A binder for this site on the DUF1023 domain-containing protein from Micrococcaceae faces a mixed chemical problem. It must cover greasy side chains along a helical surface while accommodating nearby arginines and the exposed polar backbone of a loop.

Target sequence: MLPLPSSYARLHEHALFQFDALCTIRGRLRTAHRQALDGAAHALRPGSMEPAIPPRRLLYLDFSGCEPLAAIAVGDLDTATHVTWQLSGTGIRARNALWGSAREAGELYLEQRKVGIDAPAVVAWLGYRSPNLGTALLNASARRGVKVLSRDLEIFAALRGDQPHLALEAHSYAASMAAQALDARADFAHRVDALVTIGSAGFPSYLTKDIGRVGVPAEHLYTAIASQDSLARWGRLLSGRKHLAAQCFAVTAREDLGLAGVSGHNTSQFIAGDPHSLHGYRDPGTTSLRNIALITTGQIPLGP

Starting minibinder, 67 residues: MVDLKRIFDSDEPVEITEEEYEELVRYWNWRFVMYGGRLAYQVQISSDIGVNVYFKDGKWFAKAVPL

In silico complex, binder last:
Amino acid sequence: MLPLPSSYARLHEHALFQFDALCTIRGRLRTAHRQALDGAAHALRPGSMEPAIPPRRLLYLDFSGCEPLAAIAVGDLDTATHVTWQLSGTGIRARNALWGSAREAGELYLEQRKVGIDAPAVVAWLGYRSPNLGTALLNASARRGVKVLSRDLEIFAALRGDQPHLALEAHSYAASMAAQALDARADFAHRVDALVTIGSAGFPSYLTKDIGRVGVPAEHLYTAIASQDSLARWGRLLSGRKHLAAQCFAVTAREDLGLAGVSGHNTSQFIAGDPHSLHGYRDPGTTSLRNIALITTGQIPLGP
Amino acid sequence: MVDLKRIFDSDEPVEITEEEYEELVRYWNWRFVMYGGRLAYQVQISSDIGVNVYFKDGKWFAKAVPL
Repeated sequence: MLPLPSSYARLHEHALFQFDALCTIRGRLRTAHRQALDGAAHALRPGSMEPAIPPRRLLYLDFSGCEPLAAIAVGDLDTATHVTWQLSGTGIRARNALWGSAREAGELYLEQRKVGIDAPAVVAWLGYRSPNLGTALLNASARRGVKVLSRDLEIFAALRGDQPHLALEAHSYAASMAAQALDARADFAHRVDALVTIGSAGFPSYLTKDIGRVGVPAEHLYTAIASQDSLARWGRLLSGRKHLAAQCFAVTAREDLGLAGVSGHNTSQFIAGDPHSLHGYRDPGTTSLRNIALITTGQIPLGP
Repeated sequence: MVDLKRIFDSDEPVEITEEEYEELVRYWNWRFVMYGGRLAYQVQISSDIGVNVYFKDGKWFAKAVPL
């Protein structure tokens, strides 16, 4: 029951105060909380990632439940003209992926600047206990995630009454969760200016049968699944979820632009300097990341 | 800044400053509980550990507790 912060700068100060205090008792924390604390420390440390990525800002590090929850921003959420919430799926949690998720948010931030946006911001959102492979067939993790995401989007709306461009970018299981948070008939219904899903493992049939319920303009609803992404395909089939009728965008190589294609389900696989490197959906130098940057900033993705 | 290490390293209640009390109730969620026959703030530091904060004889005290 914390009061609503007056700004994201104040939210960061609050979270950082908690972070600093928790570090002094690290050894008394349960393993999962300690892992998230270490991940936050790594993500926040200067020099932990590409120097062009701006300093990370901790929005929260929540140890009130057994599963740690966190969100880390790249860019200035108080002044940004275009804001993207980057949502991760199966197996990606605050306990194990804070540095990596913050780095991915940083790469999208840089790509958004490359496509002409001077003041973007991207949130690495790890606000739920994502499923494992077995529980990814069920909706329980999505229901928990919708509650936290809805809270965070309410705070965003309250702090940014000037209504900057707002996008969700959701990978894998998180695509289903994101669509459920945008359901116009839900208690927590939210609207966004763009929704891009990558590697989606399908959606509940009640949303796919009535896509108008999803709170995003149809012309700004995009999806892509790489041809080599077998995990997304099997997850959809085994769960009984369906395809969402969204606009497809390209994730295959664009050799004329020097952009690599996506190699499978993962968001990060690129190893700089390796001529045989694989590429994930969110890796720099990919058609996928370029198109995500275009869509999340209200622009038209590259033609096939 | 509140010194959680000093509080958690002690098996007994420790005296804290009014500023430390204010920080504990400002930065973490809490509820009222009865502790040693008096009203205390039970501050949730994590799911497993907390701090009971109470006023006694003109002074603030804190005691680390399991939750």

All structures and outcomes here are computed, with each change judged by a model's assessment of the interface and nothing measured. Every round modifies the working design, the best so far, and is compared with it. Substitutions are always in the binder.

Q: K5, in the binder's first helix, only grazes target T24 and I25. What does K5Y do?

A: Predicted binding is about the same, so K5 stays. Tyrosine grazes the same residues, suggesting the ring finds little to grip. Binder D9 loses its salt bridge to target R28 without an evident net cost.

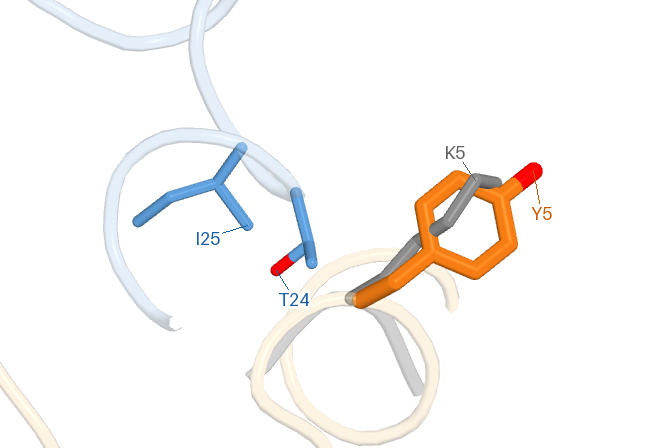
K5Y beside target T24 and I25, with the old side chain gray, the new one orange and target residues blue. Each close-up shows one of several predicted models, with close polar atoms joined by dashes; the text follows the consensus of the predictions, so the two can differ.

Q: Binder Y27, in the second helix, rests against target H14 and F17 and makes backbone hydrogen bonds with H14 and Q18. Binder S46, in the second strand, brushes target H33 and F63. How does Y27V/S46G fare?

A: The variant is predicted to bind much more weakly and is dropped. The model cannot place it reliably. Losing the aromatic ring or loosening the strand with glycine could each be responsible.

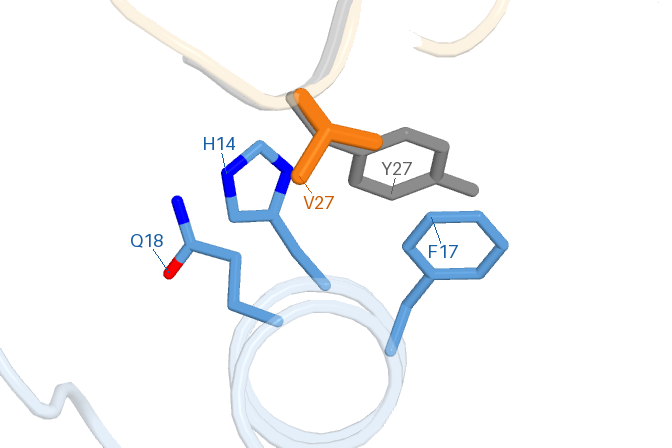
Y27V with target H14, F17 and Q18.

Q: The binder's loop residue W28 lies against target F17, Q18 and A21. What follows from W28L?

A: Much weaker binding is predicted, and W28 stays. No dependable binding arrangement emerges. Leucine is hydrophobic too, but probably cannot cover the patch that the broad indole ring spans.

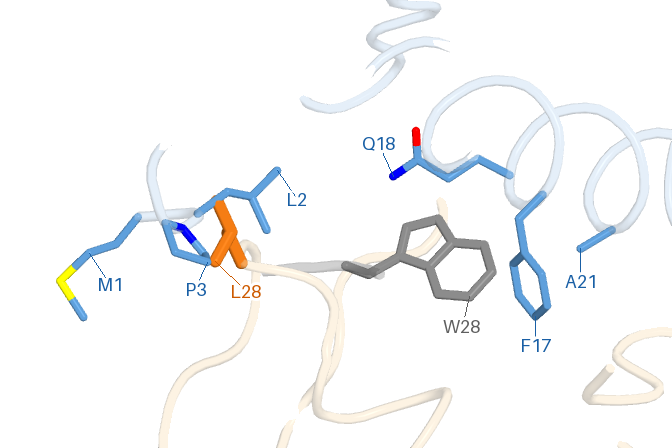
W28L with target residues including F17, Q18 and A21.

Q: Q44, in the binder's second strand, touches target S64 and hydrogen-bonds to its backbone. Binder loop residue D48 forms a salt bridge with target R30. What about Q44D/D48M?

A: This pair is predicted to bind far more weakly and is discarded. Its placement is uncertain. Aspartate lacks glutamine's reach and hydrogen-bond donor, and methionine has no charge to offer arginine, so either might matter.

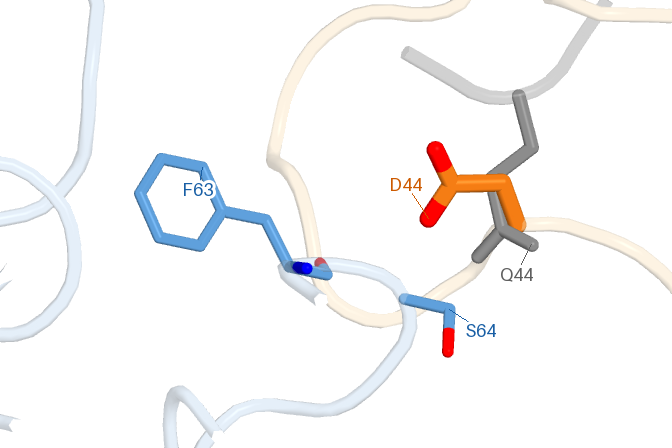
Q44D with target F63 and S64.

Q: The binder's first residue, M1, contacts target F17, D20 and A21. What is the effect of M1Y?

A: There is essentially no change in predicted binding, and M1 is retained. Tyrosine touches only target F17, which suggests some latitude at this end of the chain.

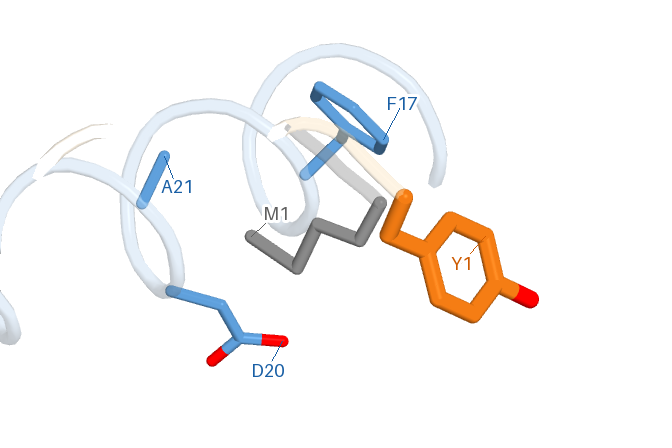
M1Y with target F17, D20 and A21.

Q: Back at binder W28, which covers target F17, Q18 and A21, how does W28I compare?

A: It is predicted to bind more weakly, so tryptophan remains. The binder sits differently, with isoleucine against target A21, L22 and I25 and a backbone hydrogen bond to Q18. Its contact with target F17 is gone, again suggesting that a smaller aliphatic group cannot fill the indole's role.

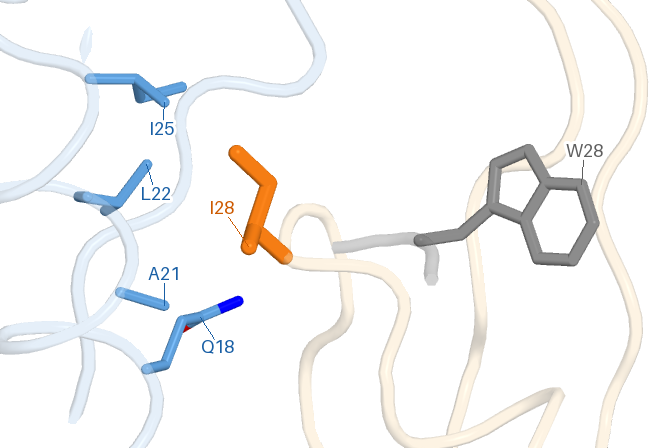
W28I with target Q18, A21, L22 and I25.

Q: L4, in the binder's first helix, nestles against target A21 and I25, while binder W28 meets target F17, Q18 and A21. What happens with L4S/W28F?

A: The model predicts much weaker binding, and neither substitution is kept. It finds no convincing docked structure. Both changes shrink the hydrophobic cover around target A21, a plausible cause, but phenylalanine cannot be judged separately.

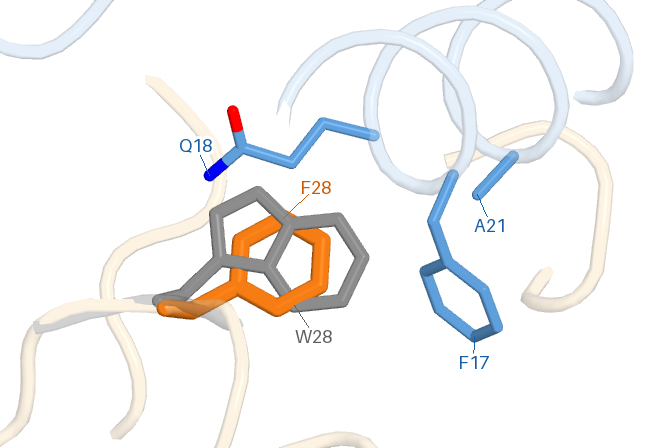
W28F with target F17, Q18 and A21.

Q: Binder F8, in the first helix, leans on target I25 and R28 and has a backbone hydrogen bond with R28. Binder K5 skims target T24 and I25. What does K5Y/F8L give?

A: Predicted binding is far weaker, and the working design stands. The variant has no trustworthy placement. Since K5Y alone is neutral, F8L is the likely cause: a flat ring may fit against isoleucine and the arginine side chain better than leucine does.

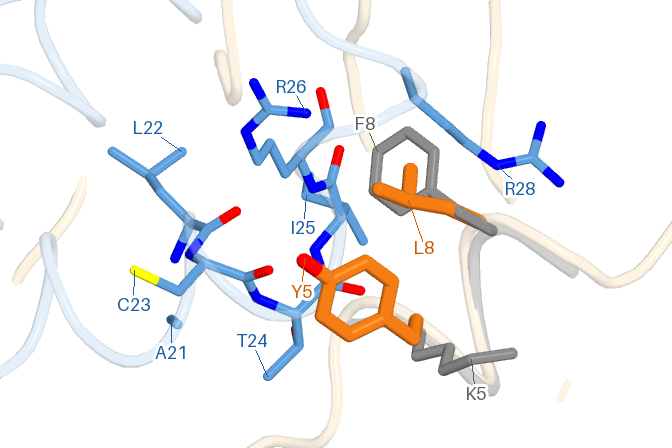
F8L and K5Y with target residues including T24, I25 and R28.

Q: E23, in the binder's second helix, touches target F17, and binder S46 lightly meets target H33 and F63. How does E23Q/S46A do?

A: It is predicted to bind more tightly and becomes the working design. Binder Q23 still touches target F17, while binder A46 brushes target L29 as well as H33 and F63. Removing a charge beside a ring, or a hydroxyl from a greasy spot, could help; the credit cannot be divided.

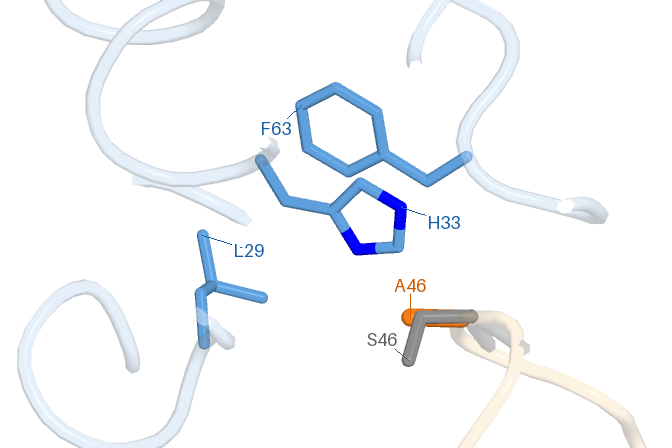
S46A with target L29, H33 and F63.

Q: Binder loop residue S47 shares a backbone-to-backbone hydrogen bond with target F63 and touches G65. What comes of S47D?

A: Tighter binding is predicted, and D47 is carried forward. Aspartate preserves those contacts, forms a salt bridge with target R30 and also meets target H33 and C66. The gain probably comes from placing a negative charge near the arginine without disturbing the backbone pairing.

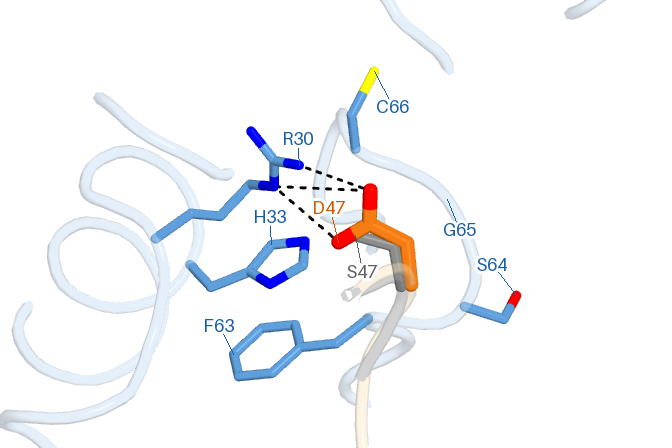
S47D with target residues including R30, H33, F63, G65 and C66.

Q: Binder Y27 engages target H14, F17 and Q18, and binder D47 links target R30 with the loop around F63. What about Y27D/D47E?

A: The pair is predicted to bind much more weakly and is set aside. No reliable complex is modelled. Glutamate keeps the charge but may be too long, while aspartate at 27 gives up the ring. Either could explain the loss.

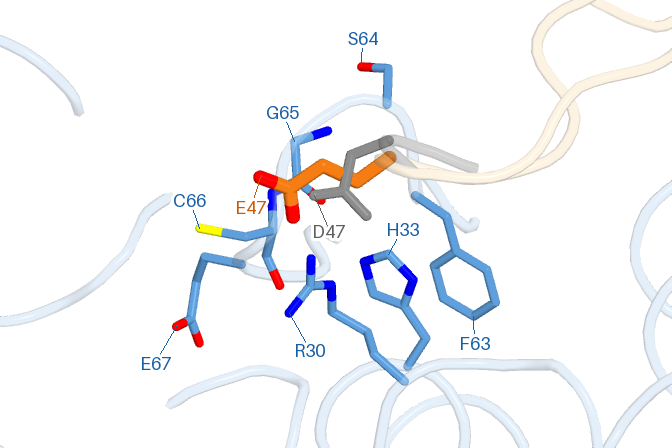
D47E with target residues including R30, H33 and F63.

Q: Binder Q44 reaches target S64 and hydrogen-bonds to its backbone. How does Q44N fare?

A: Predicted binding becomes much weaker, so Q44 stays. Asparagine makes no consistent contact with the target. It carries the same amide on a chain one carbon shorter, so reach appears to matter.

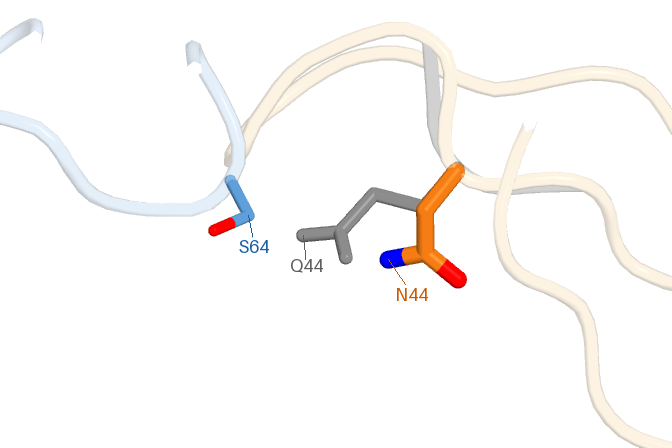
Q44N with target S64.

Q: Binder Q23 touches target F17, and binder D48 pairs with the charge of target R30. What does Q23F/D48W do?

A: This variant is predicted to bind far more weakly and is not kept. Binder F23 still meets target F17, and binder W48 lies against target R30 without a salt bridge. Elsewhere, binder V2 and W28 lose target F17, and binder Y27 gains contact with target Q18 but loses its hydrogen bond to H14. Crowding around F17, the lost charge pair, or both may be responsible.

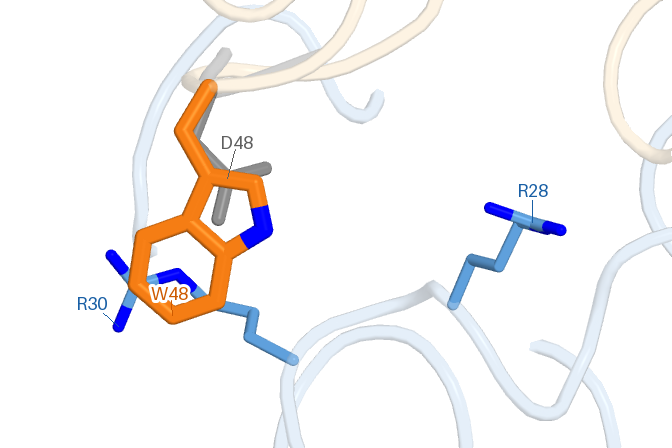
D48W with target R28 and R30.

Q: Binder W30 and F55, in the first and third strands, have no persistent target contacts. What is the result of W30Y/F55K?

A: The variant is predicted to bind more tightly, and both substitutions join the working design. Neither new residue holds a contact with the target, so the contacts do not explain the gain. An effect on the binder's own fold is possible.

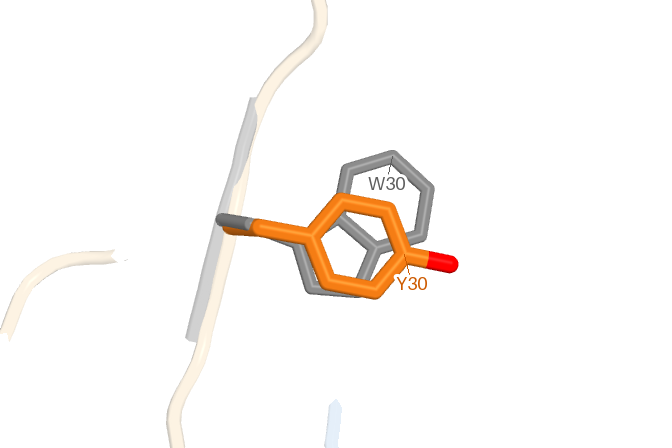
W30Y, with no target residue near enough to draw.

Q: I45, in the binder's second strand, makes only glancing contact with target L22, I25 and F63. What follows from I45T?

A: Much weaker binding is predicted, and I45 remains. The binder docks differently, and threonine has no lasting target contact. Isoleucine may support the hydrophobic junction between the strand and the target more than its light contacts suggest.

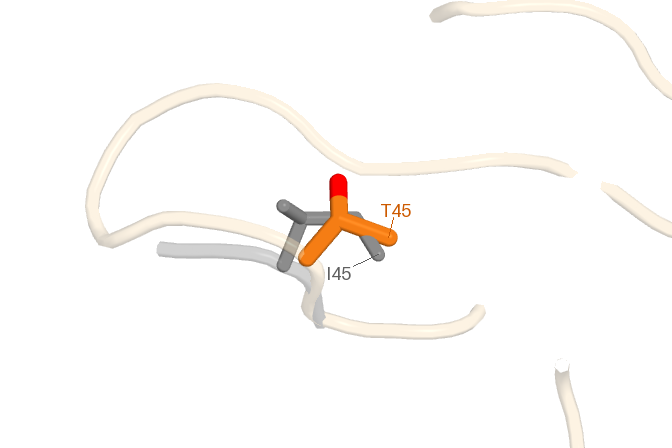
I45T, shown without target residues.

Q: Binder L4 sits against target A21 and I25, and binder I45 skims target L22, I25 and F63. How does L4V/I45G compare?

A: It is predicted to bind much more weakly and is dropped. The model settles on no credible arrangement. Both changes remove hydrophobic bulk near target I25. Given I45T, glycine might be enough to cause this, leaving valine's effect unknown.

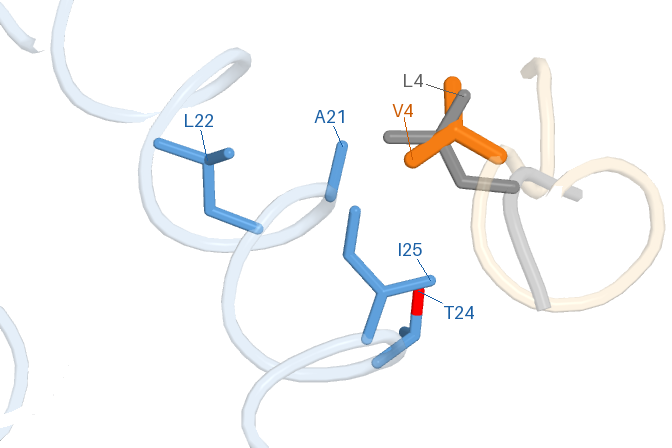
L4V with target A21, L22, T24 and I25.

Q: Binder Y27 lies against target H14 and F17, with backbone hydrogen bonds to H14 and Q18. What does Y27S do?

A: The prediction is far weaker binding, so Y27 stays. The binder shifts position, and serine keeps no regular target contact. A hydroxyl alone seems insufficient without the ring's size and reach, consistent with the paired valine and aspartate variants.

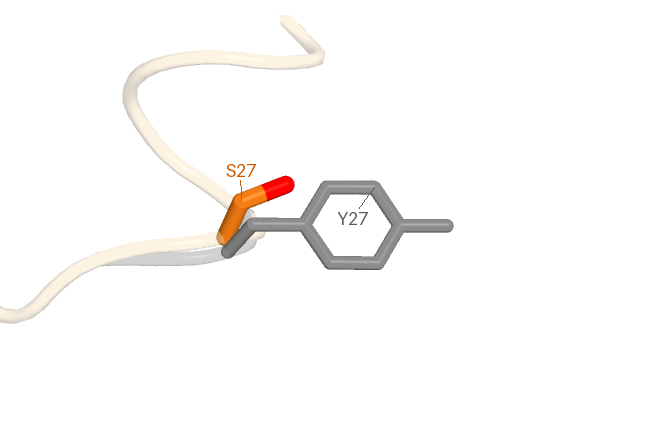
Y27S, shown without target residues.

The best design overall comes from round 14 and carries E23Q/W30Y/S46A/S47D/F55K. It is predicted to bind much more tightly than the starting design, and its interface is modelled with confidence.

Final sequence: MVDLKRIFDSDEPVEITEEEYEQLVRYWNYRFVMYGGRLAYQVQIADDIGVNVYKKDGKWFAKAVPL

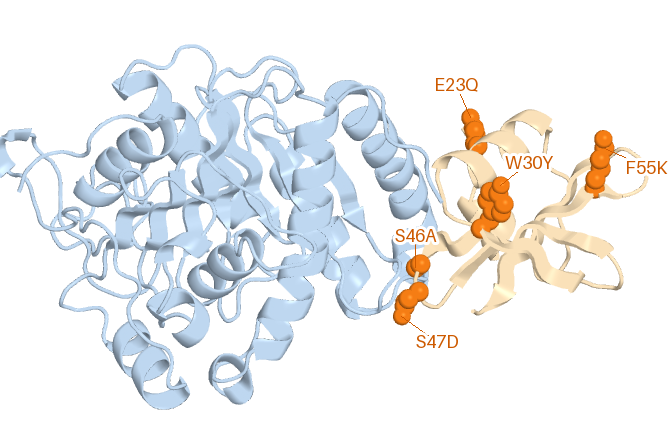
The final complex, with the target pale blue, the binder pale orange and side chains that differ from the start as orange spheres.

Along the target's helical surface, from H14 to R28, the predictions favor large aromatics: binder Y27, W28 and probably F8. Binder L4 adds hydrophobic cover over target A21 and I25, though it is never changed alone. Binder positions 1 and 5 each accept tyrosine without benefit.

At the target's loops, the predictions favor glutamine at binder position 44 to reach the S64 backbone, hydrophobic isoleucine at 45, and aspartate at 47 to pair with target R30 while keeping the backbone bond to F63. Binder D48 also pairs with R30, but the evidence for keeping it comes only from paired substitutions, as does the support for binder Q23, A46, Y30 and K55. The changes to avoid, on these predictions, are shrinking the interface aromatics, shortening Q44 and making position 45 smaller and polar.